# Designing a minibinder for a DUF6978 family protein

The target, a DUF6978 family protein from Ruminococcus (possibly one domain of it): MGKQVPLSTEQARELIELLKRKVIEQTYYIPNGSGRFEFEVVSDNDQSFVVHVQRKGINHDNCTYLGRLPNGTVLLRLDVGKNLKHYDRKTNTYISGSHLHFYSEEYGTETIPFDVENKELVDICMEFFKEFHIVEPPMVAQVELLT

The starting binder, 85 residues long: MKKLKVRVYINDDDDPGDKDGYRKFIFRLDGNTLTVTDGDTTTSQTVTTEDDVIDFLYRVLRRLISSKQLRRLYKVIQKIARRMR

Co-folded model of the target and the binder:
């Protein structure tokens, strides 16, 4: 494989906005503790993407949702957590709490705050699917045993 | 006290491409009361056995979602029913 031309910010944005559909019919469950799942989505022009959802760390409310190219290039990432703090290179500011990353050639990423107040991880998952333009997502469920 | 809550998003494979073609259901088991919430509509019934749970959920859901979607919910329905053990 020869060297690839770097992905421009504009190209990444176009890829994010392509309408995408699940490949496999399957129900995915938000992990109850540390865990992950991923699945493939495909656009109308046959571009493949991987959606990855991961829950880890000490706090079970912390979760990462991302959409990437098969080669590993992350196009869009949502980091959920109350204790998160992120330095945004474009604005030279800190973002506290949950935030959404967009691929940026110049800055690596460009980041905005993302309001997840009073939302469950499965609700946030569906919001991420909308941000990644997944128009036919798989079924996603969250199970909670209460005492 | 038996307590379980399940939140599930179900897409409608019979109408692909519709951005609003998915639907959220909330199933709540609180002791012997099983509740299904679909948007603004809540349906409840007293349940005592696994079969009570399965019968109720099937009866409610078959009117709201396709047979294909209902088959994909089998494991969710079983998980709720098994809480009655």
């Amino acid at each position: 494989m020869g060297k690839q031309v770097p992905l421009s910010t504009e190209q990444a944005r176009e890829l994010i906005e392509l309408l995408k559909r699940k490949v496999i019919e399957q129900t995915y469950y938000i992990p109850n503790g540390s865990g992950r799942f991923e699945f493939e989505v495909v656009s109308d022009n046959d571009q493949s993407f991987v959606v990855h959802v991961q829950r880890k760390g000490i706090n079970h409310d912390n979760c990462t949702y991302l959409g990437r190219l098969p080669n590993g290039t992350v196009l869009l990432r949502l980091d959920v957590g109350k204790n998160l703090k992120h330095y945004d290179r474009k604005t030279n500011t800190y973002i506290s709490g949950s935030h959404l990353h967009f691929y940026s050639e110049e800055y690596g990423t460009e980041t905005i705050p993302f309001d997840v107040e009073n939302k469950e991880l499965v609700d946030i998952c569906m919001e991420f699917f909308k941000e990644f333009h997944i128009v036919e997502p798989p079924m996603v469920a969250q199970v909670e045993l209460l005492t | 006290m038996k307590k379980l809550k399940v939140r599930v998003y179900i897409n409608d494979d019979d109408d692909p491409g519709d951005k609003d073609g998915y639907r959220k259901f909330i199933f709540r088991l609180d002791g012997n009361t099983l509740t299904v919430t679909d948007g603004d509509t809540t349906t409840s019934q007293t349940v005592t056995t696994e079969d009570d749970v399965i019968d109720f959920l099937y009866r409610v859901l078959r009117r709201l979602i396709s047979s294909k979607q209902l088959r994909r919910l089998y494991k969710v329905i079983q998980k709720i029913a098994r809480r009655m053990r």

The binder's first strand pairs, through backbone hydrogen bonds, with the target's strand from Val140 to Leu146. On one side, the binder's Arg7, Tyr9, Tyr22 and Lys24 face the target's Glu120 and the helix running from Val122 to Lys130. On the other, the binder's second helix lies against the target's Tyr29, Met139, Val143 and Leu145. A binder loop approaches the target's Lys22 and Glu136.

Nothing here is measured; every structure and outcome is a prediction. Each design applies edits to the binder that is the best design so far and is compared with it.

## The first strand and its loop

Leu4 to Lys with Val8 to Tyr: keep or toss? Toss; predicted binding worsens sharply. Leu4 rests on the target's Leu145, and Val8 on its Ala141, but the edited binder has no reliable placement. A charge at one hydrophobic contact or a bulky ring at the other could be responsible.

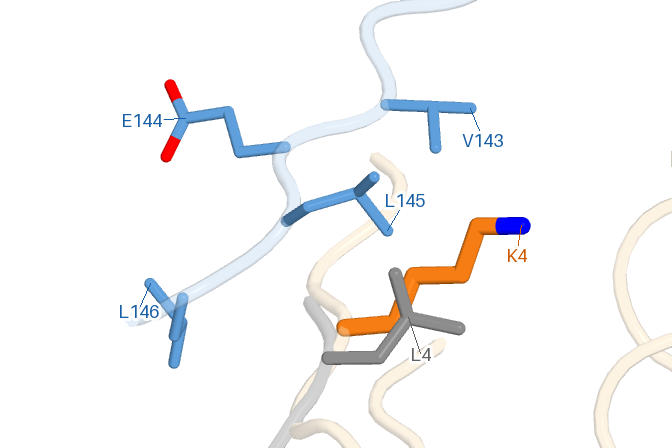
Leu4 to Lys near the target's Val143 to Leu146, with the old side chain gray, the new one orange and target residues blue. Each close-up shows one of several predicted models, with close polar atoms joined by dashes; the description keeps to bonds found in a majority of the models.

Are Asp13 to Lys and Pro16 to Ile bad news for binding? No, the prediction is neither good nor bad. Asp13 forms a salt bridge with the target's Lys22 but sits near its like-charged Glu25; Lys13 pairs with the target's Glu136 instead. Ile16 makes no lasting contact, and the binder's Asp20 picks up the target's Lys130. The rearranged charges seem an even trade, and neither edit is kept.

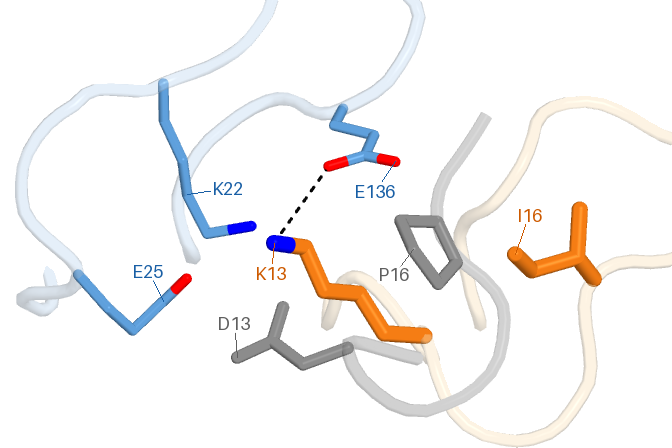
Asp13 to Lys and Pro16 to Ile, with the target's Lys22, Glu25 and Glu136.

Is it true that Tyr9 to Asn and Gly17 to Val leave binding unaffected? No, predicted binding drops, and the binder's position becomes uncertain. Tyr9 covers the target's Val122 and Met126 and hydrogen-bonds to its Asp123, while Gly17's backbone bonds to the target's Glu136. Asparagine may be too short to cover that surface, or valine may strain the loop.

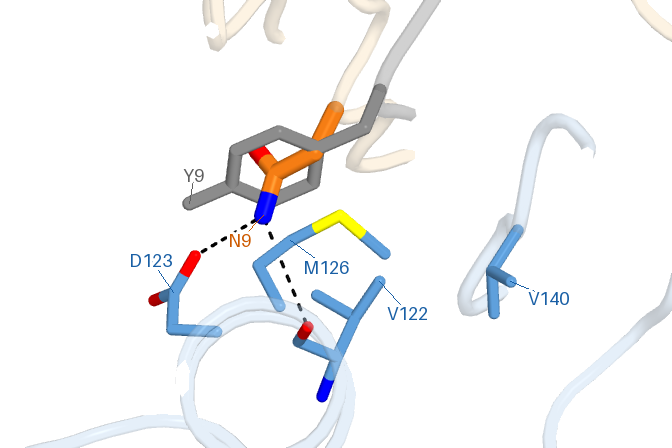
Tyr9 to Asn, with the target's Val122, Asp123, Met126 and Val140.

## The end of the strand and the second helix

Consider Lys3 to Arg with Arg83 to Glu. Do they raise, lower or preserve binding? They are predicted to preserve it. Arg3 keeps lysine's packing and backbone bond with the target's Leu146. Glu83 gives up arginine's contact with the target's Leu145, while small contacts appear farther along the strand. The starting design stays.

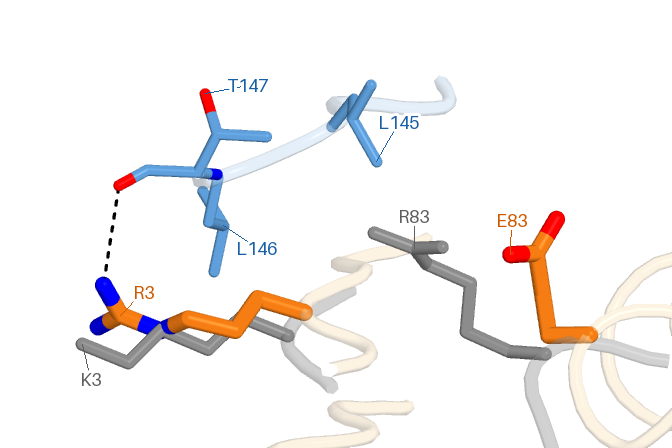
Lys3 to Arg and Arg83 to Glu, beside the target's Leu145, Leu146 and Thr147.

Is the design with Pro16 to Arg and Val76 to Phe a poorer binder? Yes, it is predicted to be poorer, with no dependable binding position. Pro16 only grazes the target's Glu136, whereas Val76 sits against the target's Tyr29. Crowding by the phenylalanine ring is a plausible cause, though the loop edit could contribute.

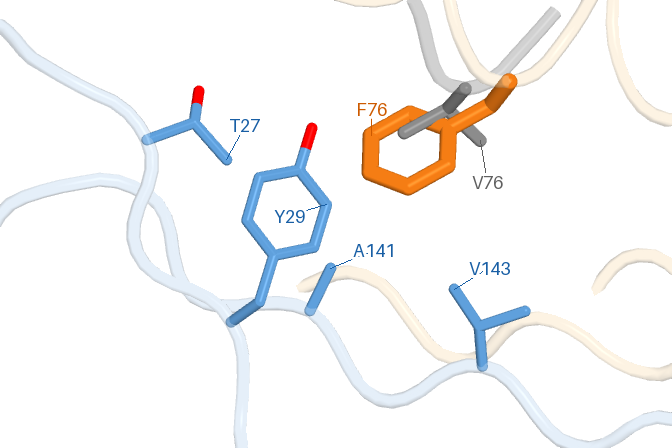
Val76 to Phe, near the target's Thr27, Tyr29, Ala141 and Val143.

What do Lys5 to Arg and Lys79 to Ile do to affinity? They raise predicted affinity, and both are carried forward. Arg5 keeps the backbone bond to the target's Glu144, adds a salt bridge to it and leans on the target's Leu146. On the helix, Lys79's contact with the target's Val143 gives way to Ile79 packing on its Tyr29. Arginine's reach suits the acidic neighbor and isoleucine suits the ring, so either may help.

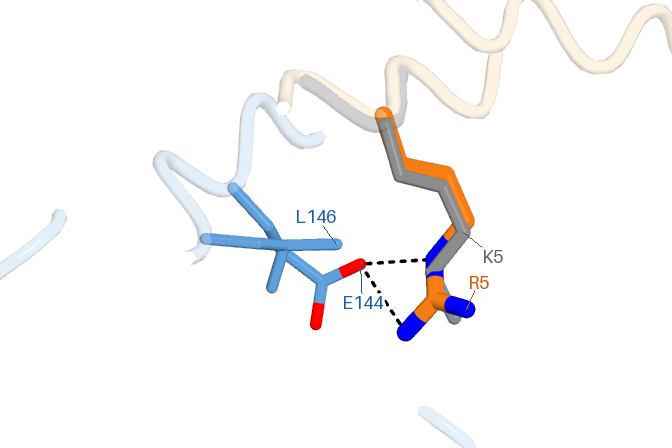
Lys5 to Arg, with the target's Glu144 and Leu146.

## The two faces of the paired strands

Tyr22 to Trp with Val76 to Ile: keep or toss? Keep; predicted binding improves, making this the best design so far. Tyr22, on the second strand, touches the target's Met126 and Pro137; the broader tryptophan also covers its Phe129 and Lys130. Ile76, one carbon larger than valine, turns a glancing contact with the target's Tyr29 into steady packing. Both appear to bury more nonpolar surface.

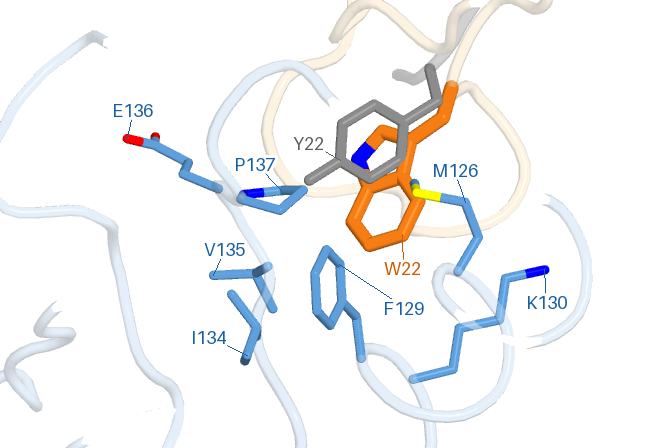
Tyr22 to Trp, among the target's Met126, Phe129, Lys130 and Pro137.

Are Tyr9 to Met and Thr33 to Glu bad news for binding? Yes, the prediction is worse. Met9 still packs on the target's Val122 and Met126 but loses tyrosine's hydrogen bond to its Asp123. Position 33, on the third strand, has no lasting target contact in either form. The lost bond may matter in this setting, but an indirect effect of Glu33 is also possible.

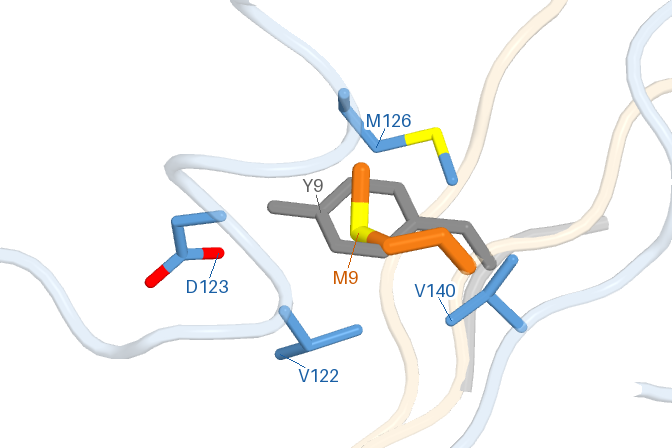
Tyr9 to Met, with the target's Val122, Asp123, Met126 and Val140.

Would Pro16 to Met and Ile76 to Trp leave binding unaffected? No, predicted binding falls steeply, and no trustworthy complex emerges. Pro16 is peripheral, while Ile76 packs on the target's Tyr29. Together with the phenylalanine result, this suggests that position 76 lacks room for a ring, although both designs also alter Pro16.

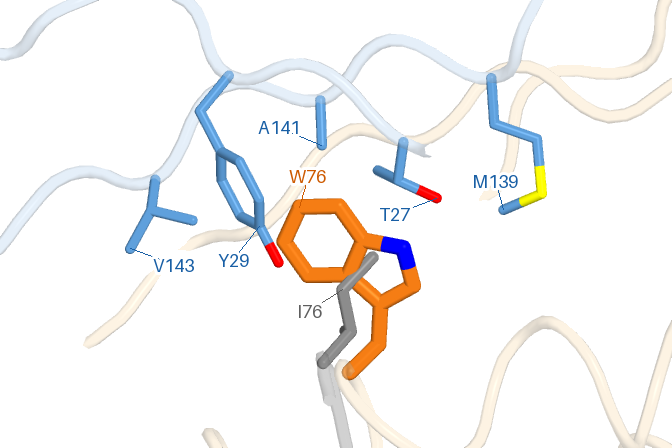
Ile76 to Trp, near the target's Tyr29, Met139, Ala141 and Val143.

Consider Tyr9 to Arg with Lys19 to Pro. Does binding rise, fall or hold? It is predicted to hold, and neither edit is kept. Arg9's long stem still lies on the target's Val122 and Met126, and a salt bridge to its Asp123 replaces the hydrogen bond. In the loop, position 19 swaps the target's Val135 for its Lys130. Position 9 apparently does not require a ring.

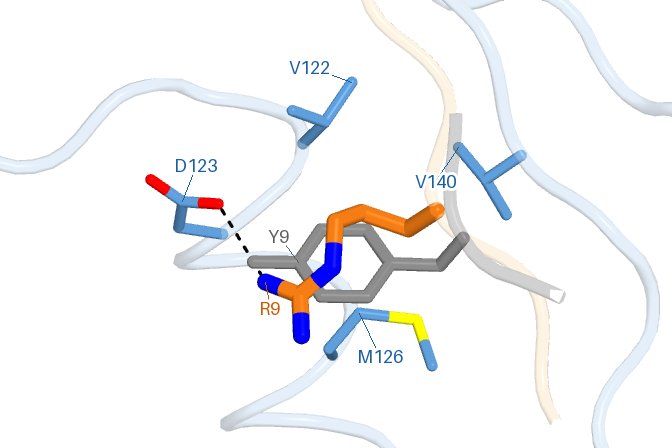
Tyr9 to Arg, with the target's Val122, Asp123, Met126 and Val140.

Is the design with Val6 to Ile and Trp22 to Tyr a poorer binder? No, it is predicted to be equivalent. Ile6 packs on the target's Val143 as valine does. Of tryptophan's target partners, Tyr22 retains only Met126, and the binder's Ile76 loses the target's Tyr29. The contacts do not explain why this costs so little. Val6 and Trp22 stay.

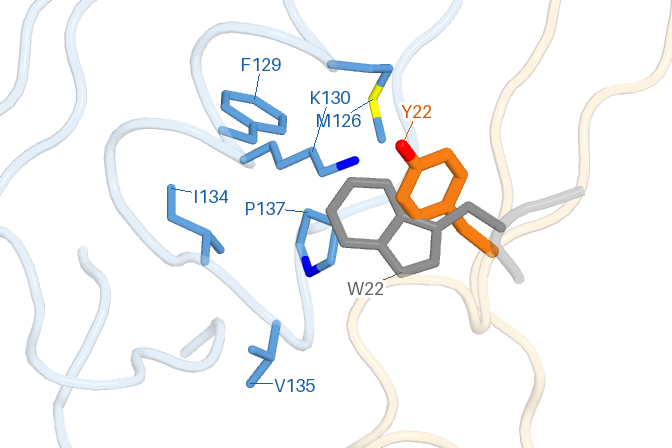
Trp22 to Tyr, among the target's Met126, Phe129, Lys130 and Pro137.

What do Leu4 to Pro and Trp22 to Lys do to affinity? They lower predicted affinity greatly, leaving the binder without a clear placement. Proline replaces the leucine resting on the target's Leu145 and probably distorts the strand. Lysine puts a charge where tryptophan covers the target's Met126 and Phe129, close to its positive Lys130. Either could be enough.

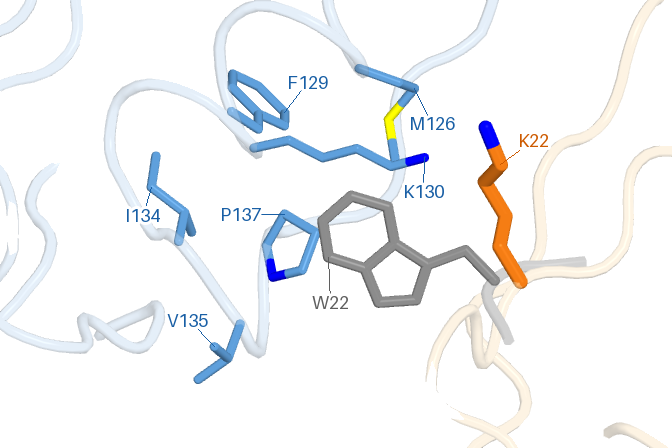
Trp22 to Lys, laid onto the earlier design's pose, near the target's Met126, Phe129 and Lys130.

Val8 to Ser with Asn11 to Phe: keep or toss? Toss; predicted binding worsens. Val8 packs on the target's Met139 and Ala141, which the small, polar serine only brushes. At the strand's end, Phe11 turns asparagine's faint contacts into packing on the target's Val135, Glu136 and Pro137. That gain seems not to make up for the loss at position 8.

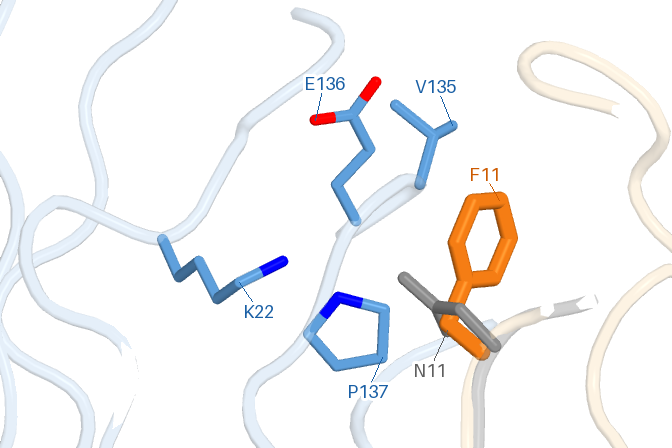
Asn11 to Phe, with the target's Lys22, Val135, Glu136 and Pro137.

Are Val8 to Lys and Asn11 to Asp bad news for binding? Yes, very bad news in the prediction, which finds no convincing arrangement. Lysine brings a charge to valine's nonpolar site on the target's Met139 and Ala141, and Asp11 may repel the target's Glu136. Tyrosine, serine and lysine at position 8 all point toward valine, though each comes with another edit.

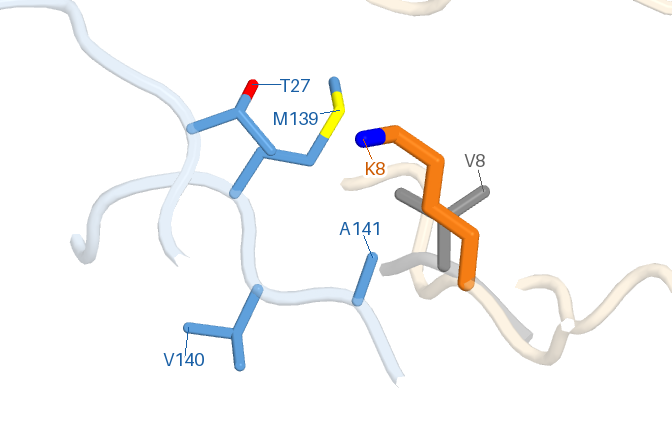
Val8 to Lys, near the target's Thr27, Met139, Val140 and Ala141.

Is it true that Ile76 to Val and Ile79 to Lys leave binding unaffected? No, predicted binding drops when these helix positions revert. Val76 still touches the target's Tyr29, and Lys79 touches its Tyr29 and Val143 more steadily than isoleucine does, so contacts alone do not explain the drop. The two isoleucines may simply suit this nonpolar surface better.

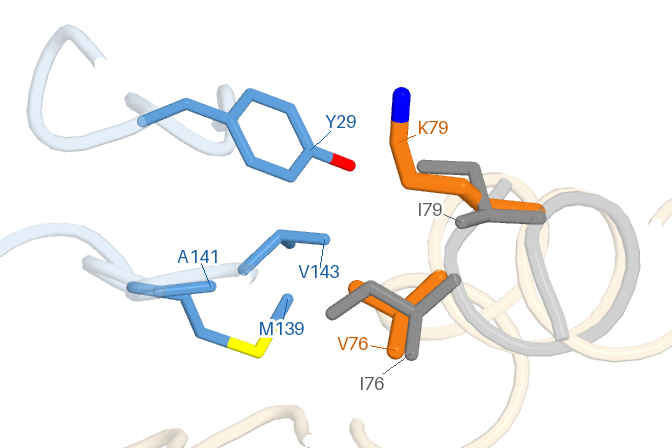
Ile79 to Lys and Ile76 to Val, with the target's Tyr29, Met139, Ala141 and Val143.

## The middle of the strand and its surroundings

Consider Arg7 to Ala with Ile10 to Tyr. Do they raise, lower or preserve binding? They raise predicted binding, and both are carried forward. Ala7 keeps the backbone bond to the target's Gln142 but gives up arginine's salt bridges to its Glu120 and Glu144. The binder's Arg5 and Lys24 now pair with that Glu120, perhaps because room has opened. Tyr10 packs on the target's Met139, as isoleucine does, and may share the credit.

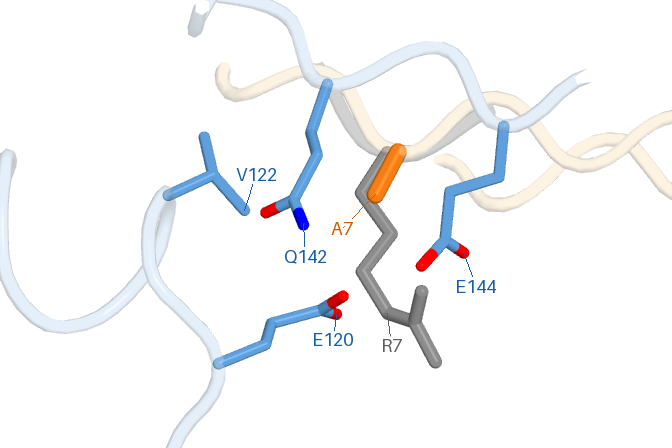
Arg7 to Ala, with the target's Glu120, Val122, Gln142 and Glu144.

Is the design with Lys3 to Leu, Asp14 to Ser and Arg72 to Gln a poorer binder? No, it is predicted to be equivalent, and the edits are dropped. Leu3 preserves the contacts with the target's Leu146, and Ser14 loses only a faint one with its Glu136. Gln72 stays on the target's Met139 but sheds both an attraction to its Glu25 and a repulsion from its Lys22, which may cancel.

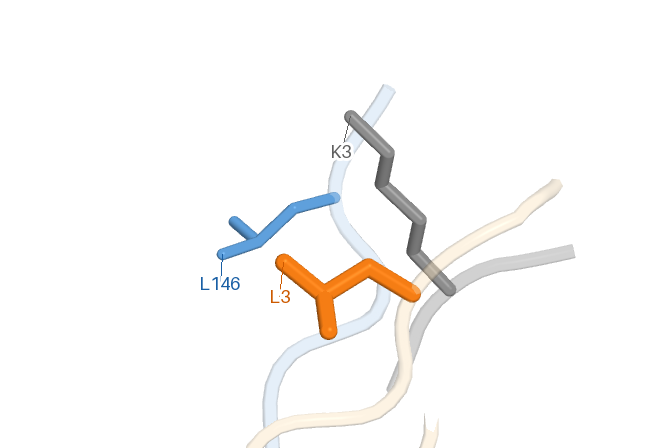
Lys3 to Leu, beside the target's Leu146.

What do Tyr9 to Met, Asn11 to Arg and Lys19 to Gly do to affinity? They raise predicted affinity, giving a new best design so far. Met9 gives up the target's Val122 and Asp123, keeps its Met126 and reaches its Cys125, Phe129 and Val140. The binder's Ala7 now covers that Val122. Arg11, unlike asparagine, hydrogen-bonds to the backbone of the target's Val135 and packs on its Pro137. Position 19 stays out of contact. Met9 lacks this deeper fit in its earlier design, so its value probably depends on neighbors such as Ala7.

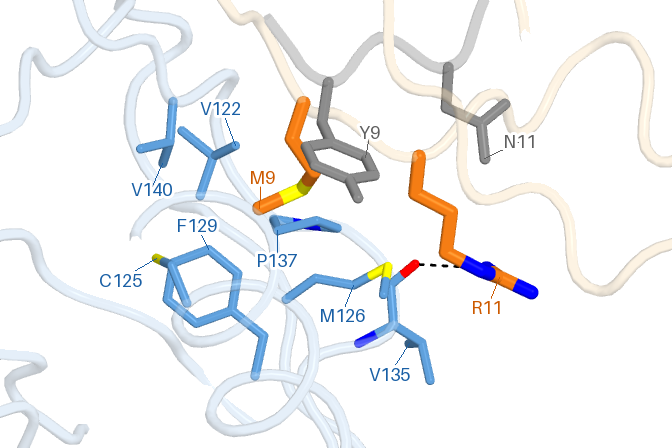
Tyr9 to Met and Asn11 to Arg, with the target's Cys125, Met126, Phe129, Val135, Pro137 and Val140.

Ala7 to Tyr with Tyr10 to Met: keep or toss? Toss; predicted binding worsens sharply. Tyr7 adds a hydrogen bond to the target's Glu120 and packing on its Gln142, and Met10 stays on its Met139. Yet the binder's Met9 loses its packing on the target's Cys125, Phe129 and Val140. The ring at position 7 may keep methionine from settling in.

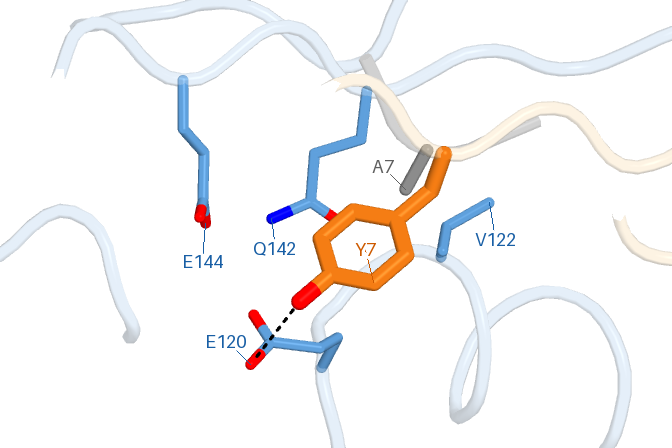
Ala7 to Tyr, with the target's Glu120, Val122, Gln142 and Glu144.

## The whole interface

The best design overall carries Arg5, Ala7, Met9, Tyr10, Arg11, Gly19, Trp22, Ile76 and Ile79. It is predicted to bind far better than the start, with a confidently modelled interface.

Its sequence: MKKLRVAVMYRDDDDPGDGDGWRKFIFRLDGNTLTVTDGDTTTSQTVTTEDDVIDFLYRVLRRLISSKQLRRLYKIIQIIARRMR

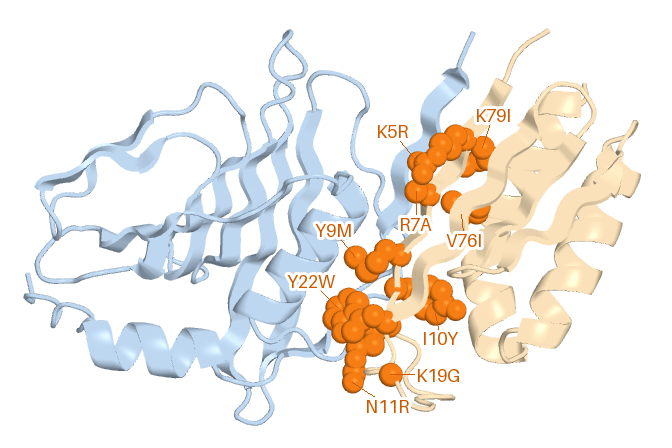
The final complex, with the target pale blue, the binder pale orange and side chains that differ from the start as orange spheres.

The predictions favor a binder strand that pairs with the target's Val140 to Leu146 and presents nonpolar side chains, Leu4, Val6 and Val8, to the target's Leu145, Val143 and Ala141. Beside these, the binder's Tyr10 covers the target's Met139, and isoleucines at 76 and 79 suit its Tyr29.

On the other face, they favor a small Ala7 with a flexible Met9 reaching toward the target's Cys125 and Phe129, and an aromatic residue at 22 over its Met126. Positive side chains fit the rim: the binder's Arg5 and Lys24 meet the target's Glu120, Asp123 and Glu144, and Arg11 bonds to the target's loop backbone. Binder positions 3, 13, 14, 72 and 83 appear tolerant.

Because edits come in groups, the warnings are inferences. The predictions disfavor proline or charge at binder position 4, polar or bulky residues at 8, lysine at 22, rings at 76 and a ring at 7 next to Met9.